User: A tryptophan sits among the charged side chains of this site on a MepB family protein from Chishuiella sp. How does a 91-residue minibinder meet it?

Target: MNVDKINIFFSEIGLFELKKLILDEECVEYDGCTFVLNNCVVKYRKTKVTPKKIGQFVTLWKRDLSNKTVPFDEKDNFDFYLMFSEDETRQGFFFFPKKVLVEKHILSSKNREGKRGFRVYPIWDLPIGKQAMRTKLWQNDYFIDLTKGNELPKNTEKFRQLFGE

Starting binder: QEELERLYRKFKRRNDRLIDELTAEYMDQDGDDDGAGYSAAQAAAERRFRRRQLKRALEPLDANVQAAQELYASGQNAELERLARRFLRAQ

Here is the predicted structure of the unmutated complex.
């Protein structure tokens, strides 16, 4: 299961139950699925390392009623977007509340079309451009580093604050 | 009928993979390439341009899915099979 590593984390916390996992039809290349975590709907993706640019990339798109490829919308029925990122030795995930995705213009809103894909910077990726560094800064407020040696109590408290428990 | 369903899923998966690849190609440059000296207005204009290019590039892939769904809904199994095989052959 592509979500096994985050499910290990949820098991260790003991406060969260992952249920109703469904594989998404879209974004199969990014391991897309949807599940329920304590009555909240979570959309899951696994990001991809790209060969010529620091960071990782992920798509987030759906089909509208006319079968066109469009970004997700603030009115779509989900609460969080979870993006799992790893390289050879490191792993972690971003846990983005929908509100943040709207604020950052990743989701479509009344006056602004969202994005069908975007780049993320796990804590171990070190971009050098000013915009990329600003992007990493806000994204890492939502990042849980699961690399061996990181402390479970700190990760547990951060995740609880992100989930809004 | 099971063979048609398998062919349709293979077609859709390949078509969606191309959507992901085009999205990465056009949107990977979005928002993260502001180098020294770039204004916010220039960055925004480039993002709008790449988004338009992506939408144009996606049109044939969206049309493929639309056509296949119409054929499926109308029971045109032979035509659906021909569409899917033609697409997969071109890959």
């Amino acid at each position: 299961m592509n979500v096994d590593k985050i499910n290990i984390f949820f098991s260790e916390i003991g406060l969260f139950e992952l249920k109703k996992l469904i594989l998404d039809e879209e974004c199969v290349e990014y391991d897309g699925c949807t599940f329920v975590l304590n009555n909240c709907v979570v959309k899951y993706r696994k990001t991809k390392v790209t060969p010529k640019k620091i960071g990782q990339f992920v798509t987030l798109w759906k089909r509208d009623l006319s079968n066109k490829t469009v970004p997700f919308d603030e009115k779509d029925n989900f609460d969080f977007y979870l993006m799992f990122s790893e390289d050879e030795t490191r792993q972690g995930f971003f846990f983005f509340p929908k509100k943040v995705l709207v604020e950052k213009h990743i989701l479509s809103s009344k006056n602004r079309e969202g994005k069908r894909g975007f780049r993320v910077y796990p804590i171990w990726d070190l971009p050098i451009g000013k915009q990329a560094m600003r992007t990493k800064l806000w994204q890492n407020d939502y990042f849980i580093d699961l690399t061996k040696g990181n402390e479970l109590p700190k990760n547990t408290e951060k995740f609880r604050q992100l989930f809004g428990e | 009928q099971e063979e048609l369903e398998r062919l349709y899923r293979k077609f859709k998966r390949r078509n969606d993979r191309l959507i992901d690849e085009l999205t990465a190609e056009y949107m990977d440059q979005d928002g993260d390439d502001d180098g020294a000296g770039y204004s916010a207005a220039q960055a925004a204009a480039e993002r709008r341009f790449r988004r338009r290019q992506l939408k144009r590039a996606l049109e044939p892939l969206d049309a493929n899915v639309q056509a296949a769904q119409e054929l499926y809904a109308s029971g045109q199994n032979a035509e659906l099979e021909r569409l899917a095989r033609r697409f997969l052959r071109a890959q």

Reply: That is target Trp61. The binder's first helix surrounds it with Asp16, Ile19 and Asp20, then continues past target Thr59 and Phe57. The second helix faces target Arg63, Asn67, Thr69 and Arg116. However plausible, all the structures and binding effects here are computed, not measured.

User: With the starting binder as the parent sequence, is Asp34Thr/Leu54Trp/Val65Ala a gain or a loss for binding?

Reply: A predicted loss. On the second helix, Val65 rests against target Arg63 and Asn67, which the shorter alanine hardly reaches. Trp54 meets target Arg116 as leucine does, but binder Lys55 loses its salt bridge to target Glu113. Loop residue 34 has little contact either way. Lost packing at 65 may contribute, though this step cannot separate the replacements.

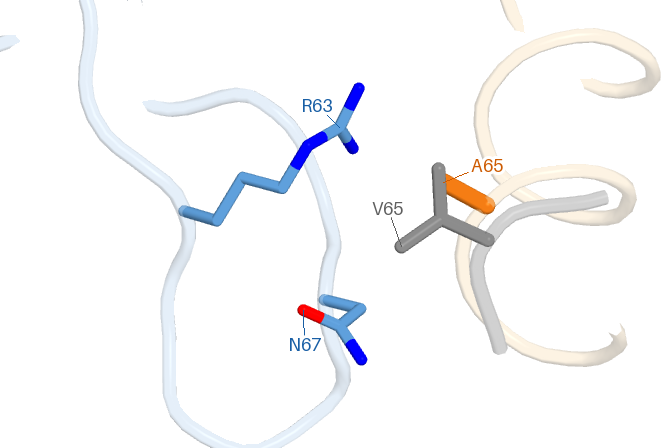
Val65Ala beside target Arg63 and Asn67, with the old side chain gray, the new one orange and target residues blue. In every panel, a dashed line is a polar contact in that particular model; some don't hold up in repeat predictions, and the text doesn't count them.

User: Does Asp30Gly/Leu58Arg sacrifice binding strength?

Reply: Yes, predicted strength falls sharply. Glycine removes the first helix's salt bridge to target Lys115. Position 58 trades leucine's packing against target Thr69 for an arginine next to target Arg116. Losing an attraction while bringing positive charges together probably accounts for the drop.

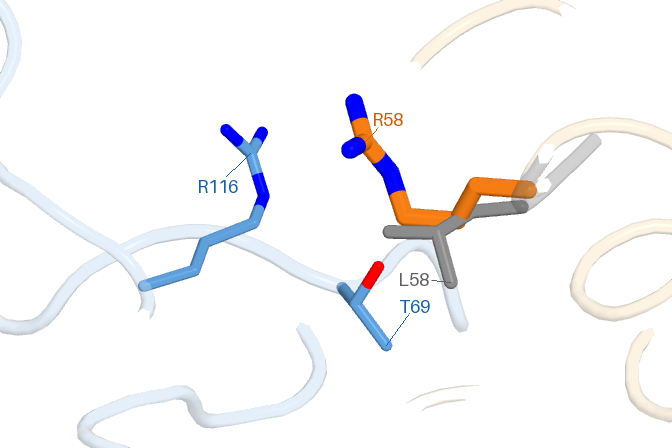
Leu58Arg with target Thr69 and Arg116.

User: Which direction does affinity move with Ile19Val/Leu58Met?

Reply: It is predicted to stay put. Val19 keeps isoleucine's contacts with target Trp61 and Thr69, while Met58 retains target Thr69 and also reaches Arg116. Both positions seem to tolerate another hydrophobic side chain, but without a gain the parent sequence stays.

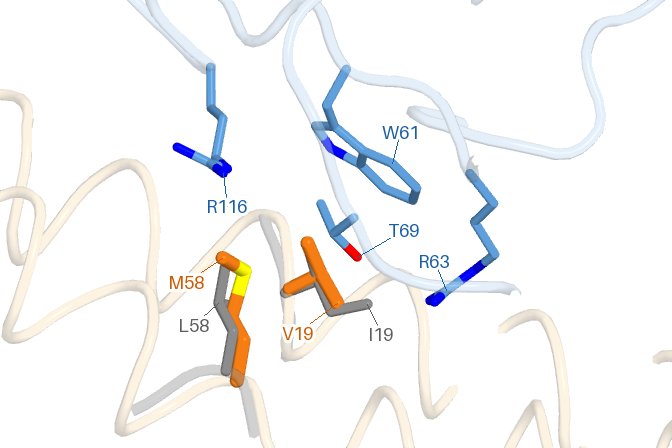
Ile19Val/Leu58Met with target Trp61, Arg63, Thr69 and Arg116.

User: Would Ile19Ser/Asp30Gln help or hurt the interaction?

Reply: Hurt, according to the prediction. Small, polar serine only grazes target Trp61 and Thr69, where isoleucine supplies a hydrophobic surface. Gln30 exchanges the salt bridge to target Lys115 for a backbone hydrogen bond to target Lys53. Either loss could matter.

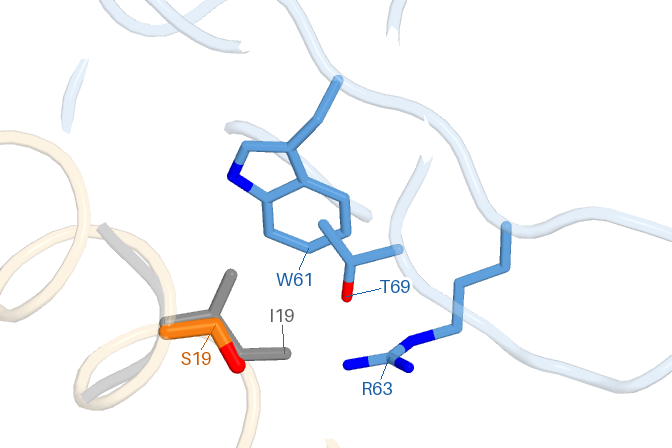
Ile19Ser with target Trp61, Arg63 and Thr69.

User: Is Ile19Glu/Asp33Gln/Gln69Met a gain or a loss, in your view?

Reply: A large predicted loss, with no reliable placement of the binder from which to read contacts. Glutamate would put a charge where Ile19 covers target Trp61, and methionine cannot reproduce Gln69's hydrogen bond to target Asn67. Both seem likelier causes than replacing Asp33, a loop residue with no lasting partner.

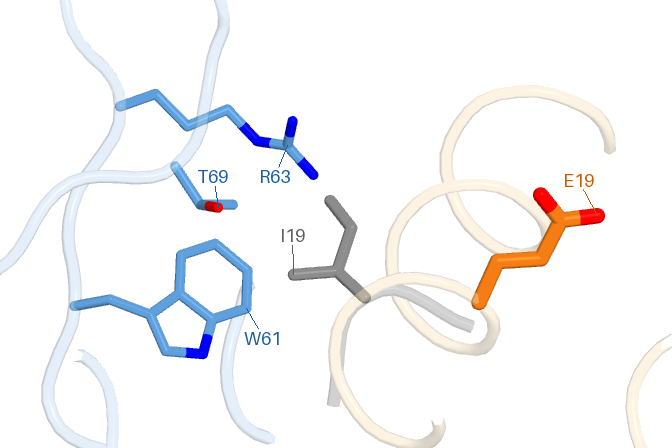
Ile19Glu with target Trp61, Arg63 and Thr69.

User: Does Arg13Lys/Arg51Glu cost any binding strength?

Reply: No, modelled strength is preserved. On the first helix, either side chain at 13 just brushes target Val28. On the second, Arg51 has only glancing contacts, and its replacement lies near the similarly charged target Glu113. These positions may be too peripheral to matter much here.

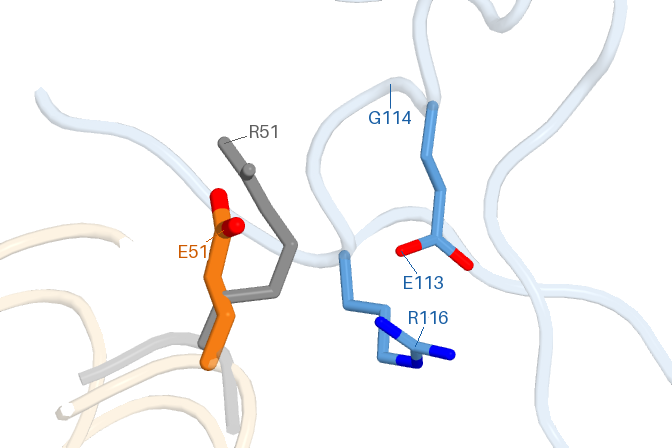
Arg51Glu with target Glu113, Gly114 and Arg116.

User: Which way does affinity go with Gly31Ser/Asp33Tyr/Asp62Leu?

Reply: Steeply downward in the prediction, and no dependable bound arrangement emerges. Gly31 and Asp33 have little or no contact in the parent sequence. Asp62, on the second helix, forms a salt bridge with target Arg63 and hydrogen bonds to the backbone and side chain of target Thr69. Leucine's side chain can do none of this, making it the main suspect.

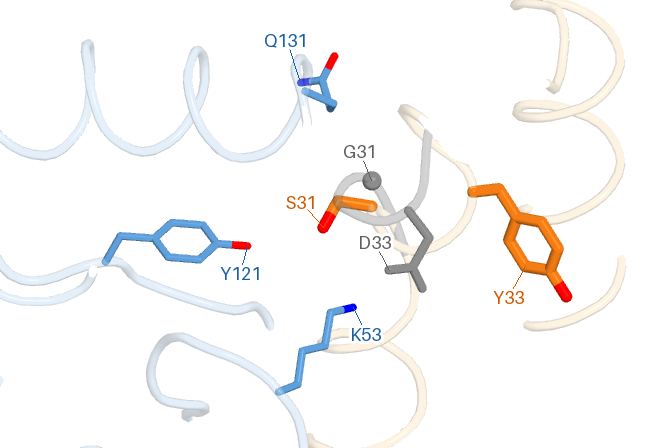
Gly31Ser/Asp33Tyr laid onto the parent sequence's pose, with target Lys53, Tyr121 and Gln131.

User: Would Thr23Gln/Asp34Glu help or hurt?

Reply: It is predicted to hurt badly. On the first helix, Gln23 keeps threonine's contacts with target Thr59 and Arg116 and adds Trp61, while Glu34 gains a salt bridge to target Arg134. Those contacts do not explain the drop. However, binder Ile19 loses target Thr69 and binder Leu54 loses target Arg116, so the longer glutamine may disturb nearby packing.

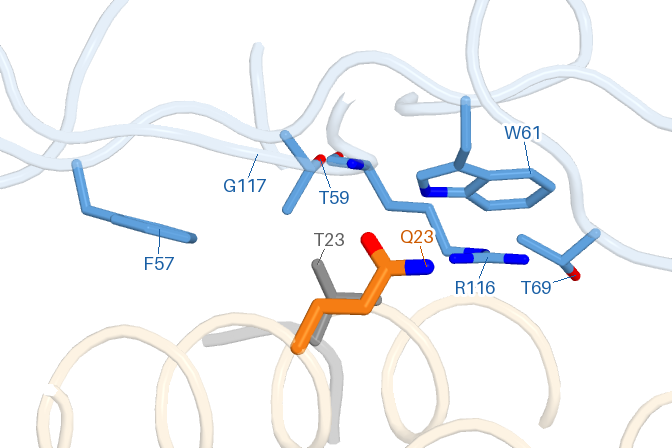
Thr23Gln with target Phe57, Thr59, Trp61 and Arg116.

User: Does Lys12Pro/Asp32Asn amount to a gain or a loss?

Reply: A heavy computed loss, leaving the binder's position uncertain. Proline removes Lys12's salt bridge to target Glu25 and, lacking a backbone amide hydrogen, probably disrupts the first helix. Asp32 only skims target Lys53 and its surroundings, though its replacement cannot be ruled out as a cause.

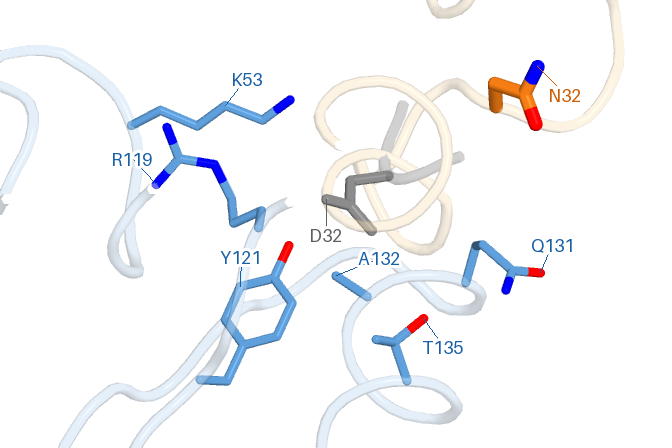
Asp32Asn laid onto the parent sequence's pose, with target Lys53, Gln131, Ala132 and Thr135.

User: Does Asp16Asn/Ala24Gln sacrifice binding strength?

Reply: No, predicted strength improves, and this becomes the parent sequence. Asn16 stays against target Trp61 and exchanges aspartate's salt bridge with target Arg63 for hydrogen bonds to that arginine and to target Glu26, including its backbone. An amide both donates and accepts hydrogen bonds, which may suit a spot between opposite charges. Gln24 meets target Phe57, as alanine does, and binder Gln66 gains a hydrogen bond to target Asn67. Neither replacement can be credited alone.

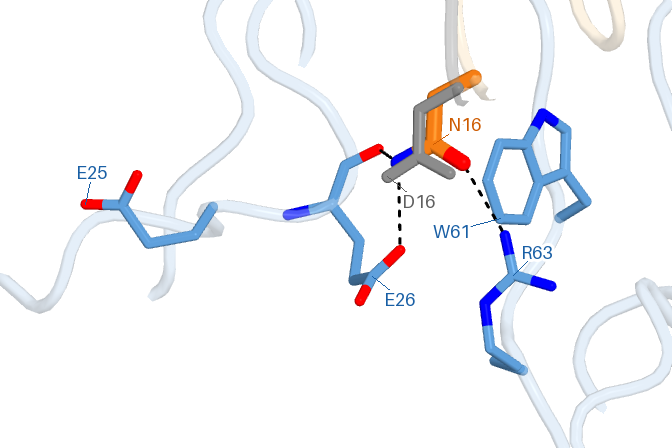
Asp16Asn with target Glu25, Glu26, Trp61 and Arg63.

User: Where does affinity move with Asn16Gln/Thr23Ile/Gln24Leu?

Reply: Essentially nowhere, as modelled. Ile23 adds contacts with target Phe57 and Trp61, and Leu24 reaches target Thr50 as well as Phe57. Gln16 touches target Glu26 but lacks asparagine's hydrogen bonds. Extra hydrophobic packing may offset the lost polar contacts, and none of these replacements is kept.

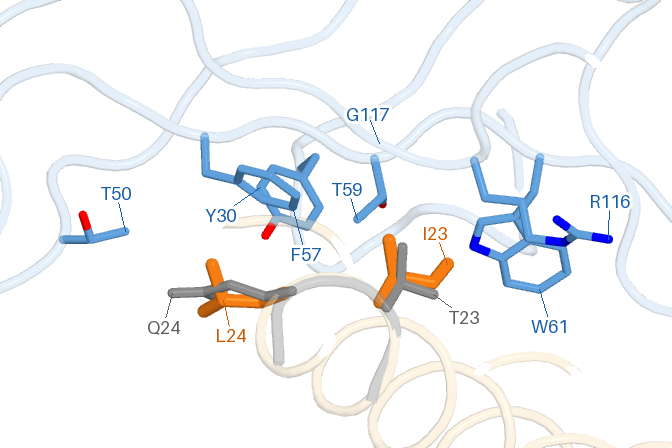
Thr23Ile/Gln24Leu with target Thr50, Phe57, Thr59 and Trp61.

User: Would Thr23Val/Gly31Glu/Val65Phe help or hurt the interaction?

Reply: Help, by the prediction, and all three join the parent sequence. Valine swaps threonine's hydroxyl for a methyl, keeping target Thr59 and Arg116 and adding Phe57. Late in the first helix, where glycine offers almost no contact, Glu31 hydrogen bonds to target Tyr121 and Thr135. Phe65 presents a broader surface than valine to the same target residues, Arg63 and Asn67. Each could contribute, but their shares are unknown.

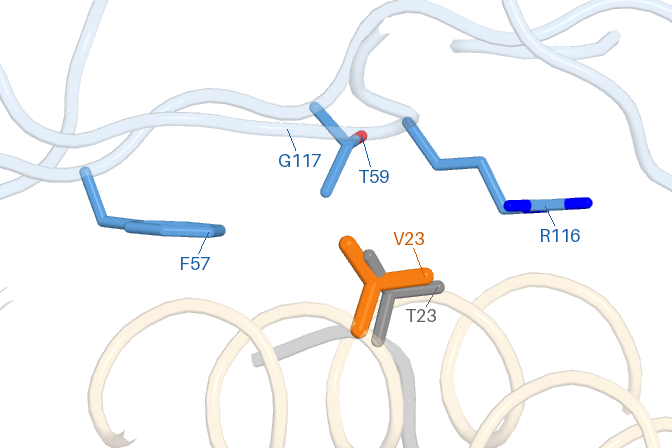
Thr23Val with target Phe57, Thr59, Arg116 and Gly117.

User: Is Gln24Glu/Glu31Asp/Phe65Ile a gain or a loss for binding?

Reply: Seemingly neither; the prediction is a wash. Glu24 still lies against target Phe57, Asp31 keeps the hydrogen bonds to target Tyr121 and Thr135, and Ile65 still meets target Arg63 and Asn67. Similar side chains apparently do the same jobs, and the parent sequence stands.

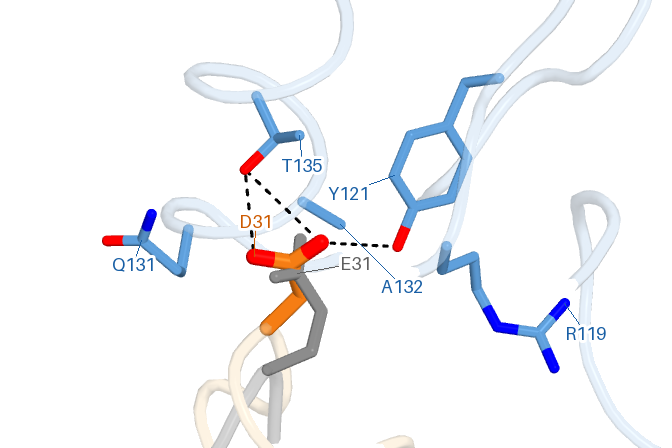
Glu31Asp with target Tyr121, Gln131, Ala132 and Thr135.

User: Does Asp20His/Met27Ser/Leu54Met give up binding strength?

Reply: No, computed strength holds about level, so the parent sequence is unchanged. His20 preserves aspartate's hydrogen bonds to target Thr59 and Trp61 and adds one to the backbone of target Glu26. Ser27 keeps target Phe57 but loses Lys115, while Met54 lies more fully against target Arg116. The preserved hydrogen bonds may explain the tolerance, or gains and losses may cancel.

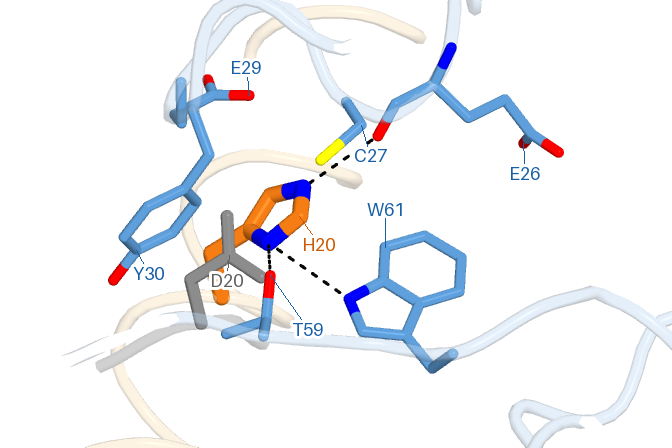
Asp20His with target Glu26, Tyr30, Thr59 and Trp61.

User: Which direction does affinity take with Val23His/Asp32Arg/Gln69Glu?

Reply: Far downward, as predicted. His23 touches target Arg116 but loses valine's contacts with target Phe57 and Thr59, suggesting that the polar ring fits poorly. Arg32 forfeits the salt bridge that Asp32 makes with target Lys53 in the parent sequence, and Glu69 loses the hydrogen bond to target Asn67. All three may add to the damage.

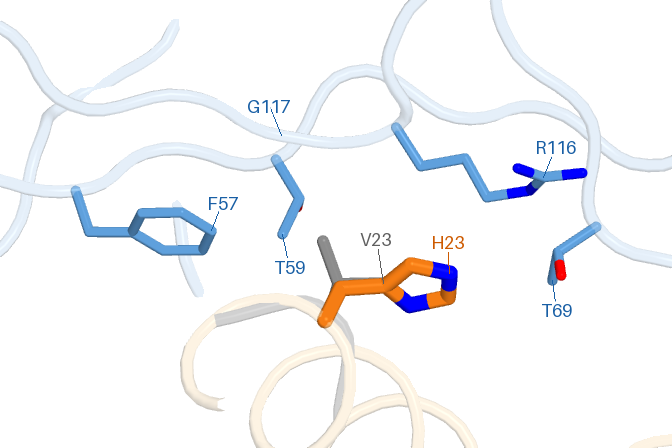
Val23His with target Phe57, Thr59 and Arg116.

User: Would Asn16Met/Asp34Asn/Leu54Lys help or hurt?

Reply: It is expected to hurt. Met16 rests against target Glu26 and Trp61 without asparagine's hydrogen bonds. Lys54 brings a positive charge near target Arg116, which leucine scarcely contacts, while residue 34 remains marginal. Lost hydrogen bonds and repulsion are plausible causes, although the Gln16 variant loses those bonds and holds level alongside different replacements.

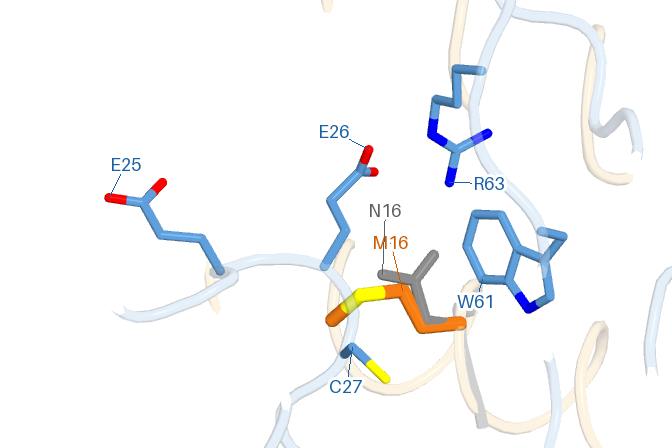
Asn16Met with target Glu26, Trp61 and Arg63.

User: Which design comes out best, and what does this target want from a binder?

Reply: The best carries Asp16Asn/Thr23Val/Ala24Gln/Gly31Glu/Val65Phe. It has a confidently modelled interface and is predicted to bind far better than the start.

Its sequence: QEELERLYRKFKRRNNRLIDELVQEYMDQDEDDDGAGYSAAQAAAERRFRRRQLKRALEPLDANFQAAQELYASGQNAELERLARRFLRAQ

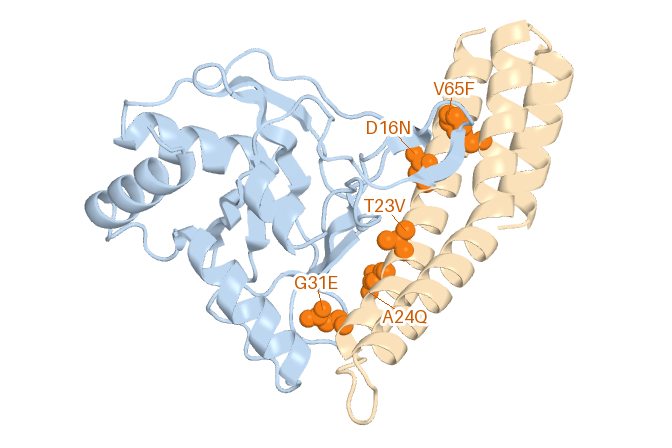
The whole final complex, with the target pale blue, the binder pale orange and side chains that differ from the start as orange spheres.

Every step combines replacements, so preferences at single positions are inferences. Around target Trp61, the predictions favor asparagine at binder position 16, a hydrophobic isoleucine or valine at 19, and a hydrogen-bonding aspartate or histidine at 20. At 23 they favor a side chain branched close to the backbone, such as valine, against target Phe57 and Thr59. Position 24 is more permissive, and either acidic residue at 31 reaches target Tyr121 and Thr135.

On the second helix, they favor leucine or methionine at 58, Asp62 bonded to target Arg63 and Thr69, a substantial hydrophobic residue at 65, and Gln69 facing target Asn67.

They argue against proline within the first helix, serine or glutamate at 19, glutamine or histidine at 23, and removing the carboxylate at 62. They also disfavor new positive charges at 32, near target Lys53, or at 54 and 58, beside target Arg116.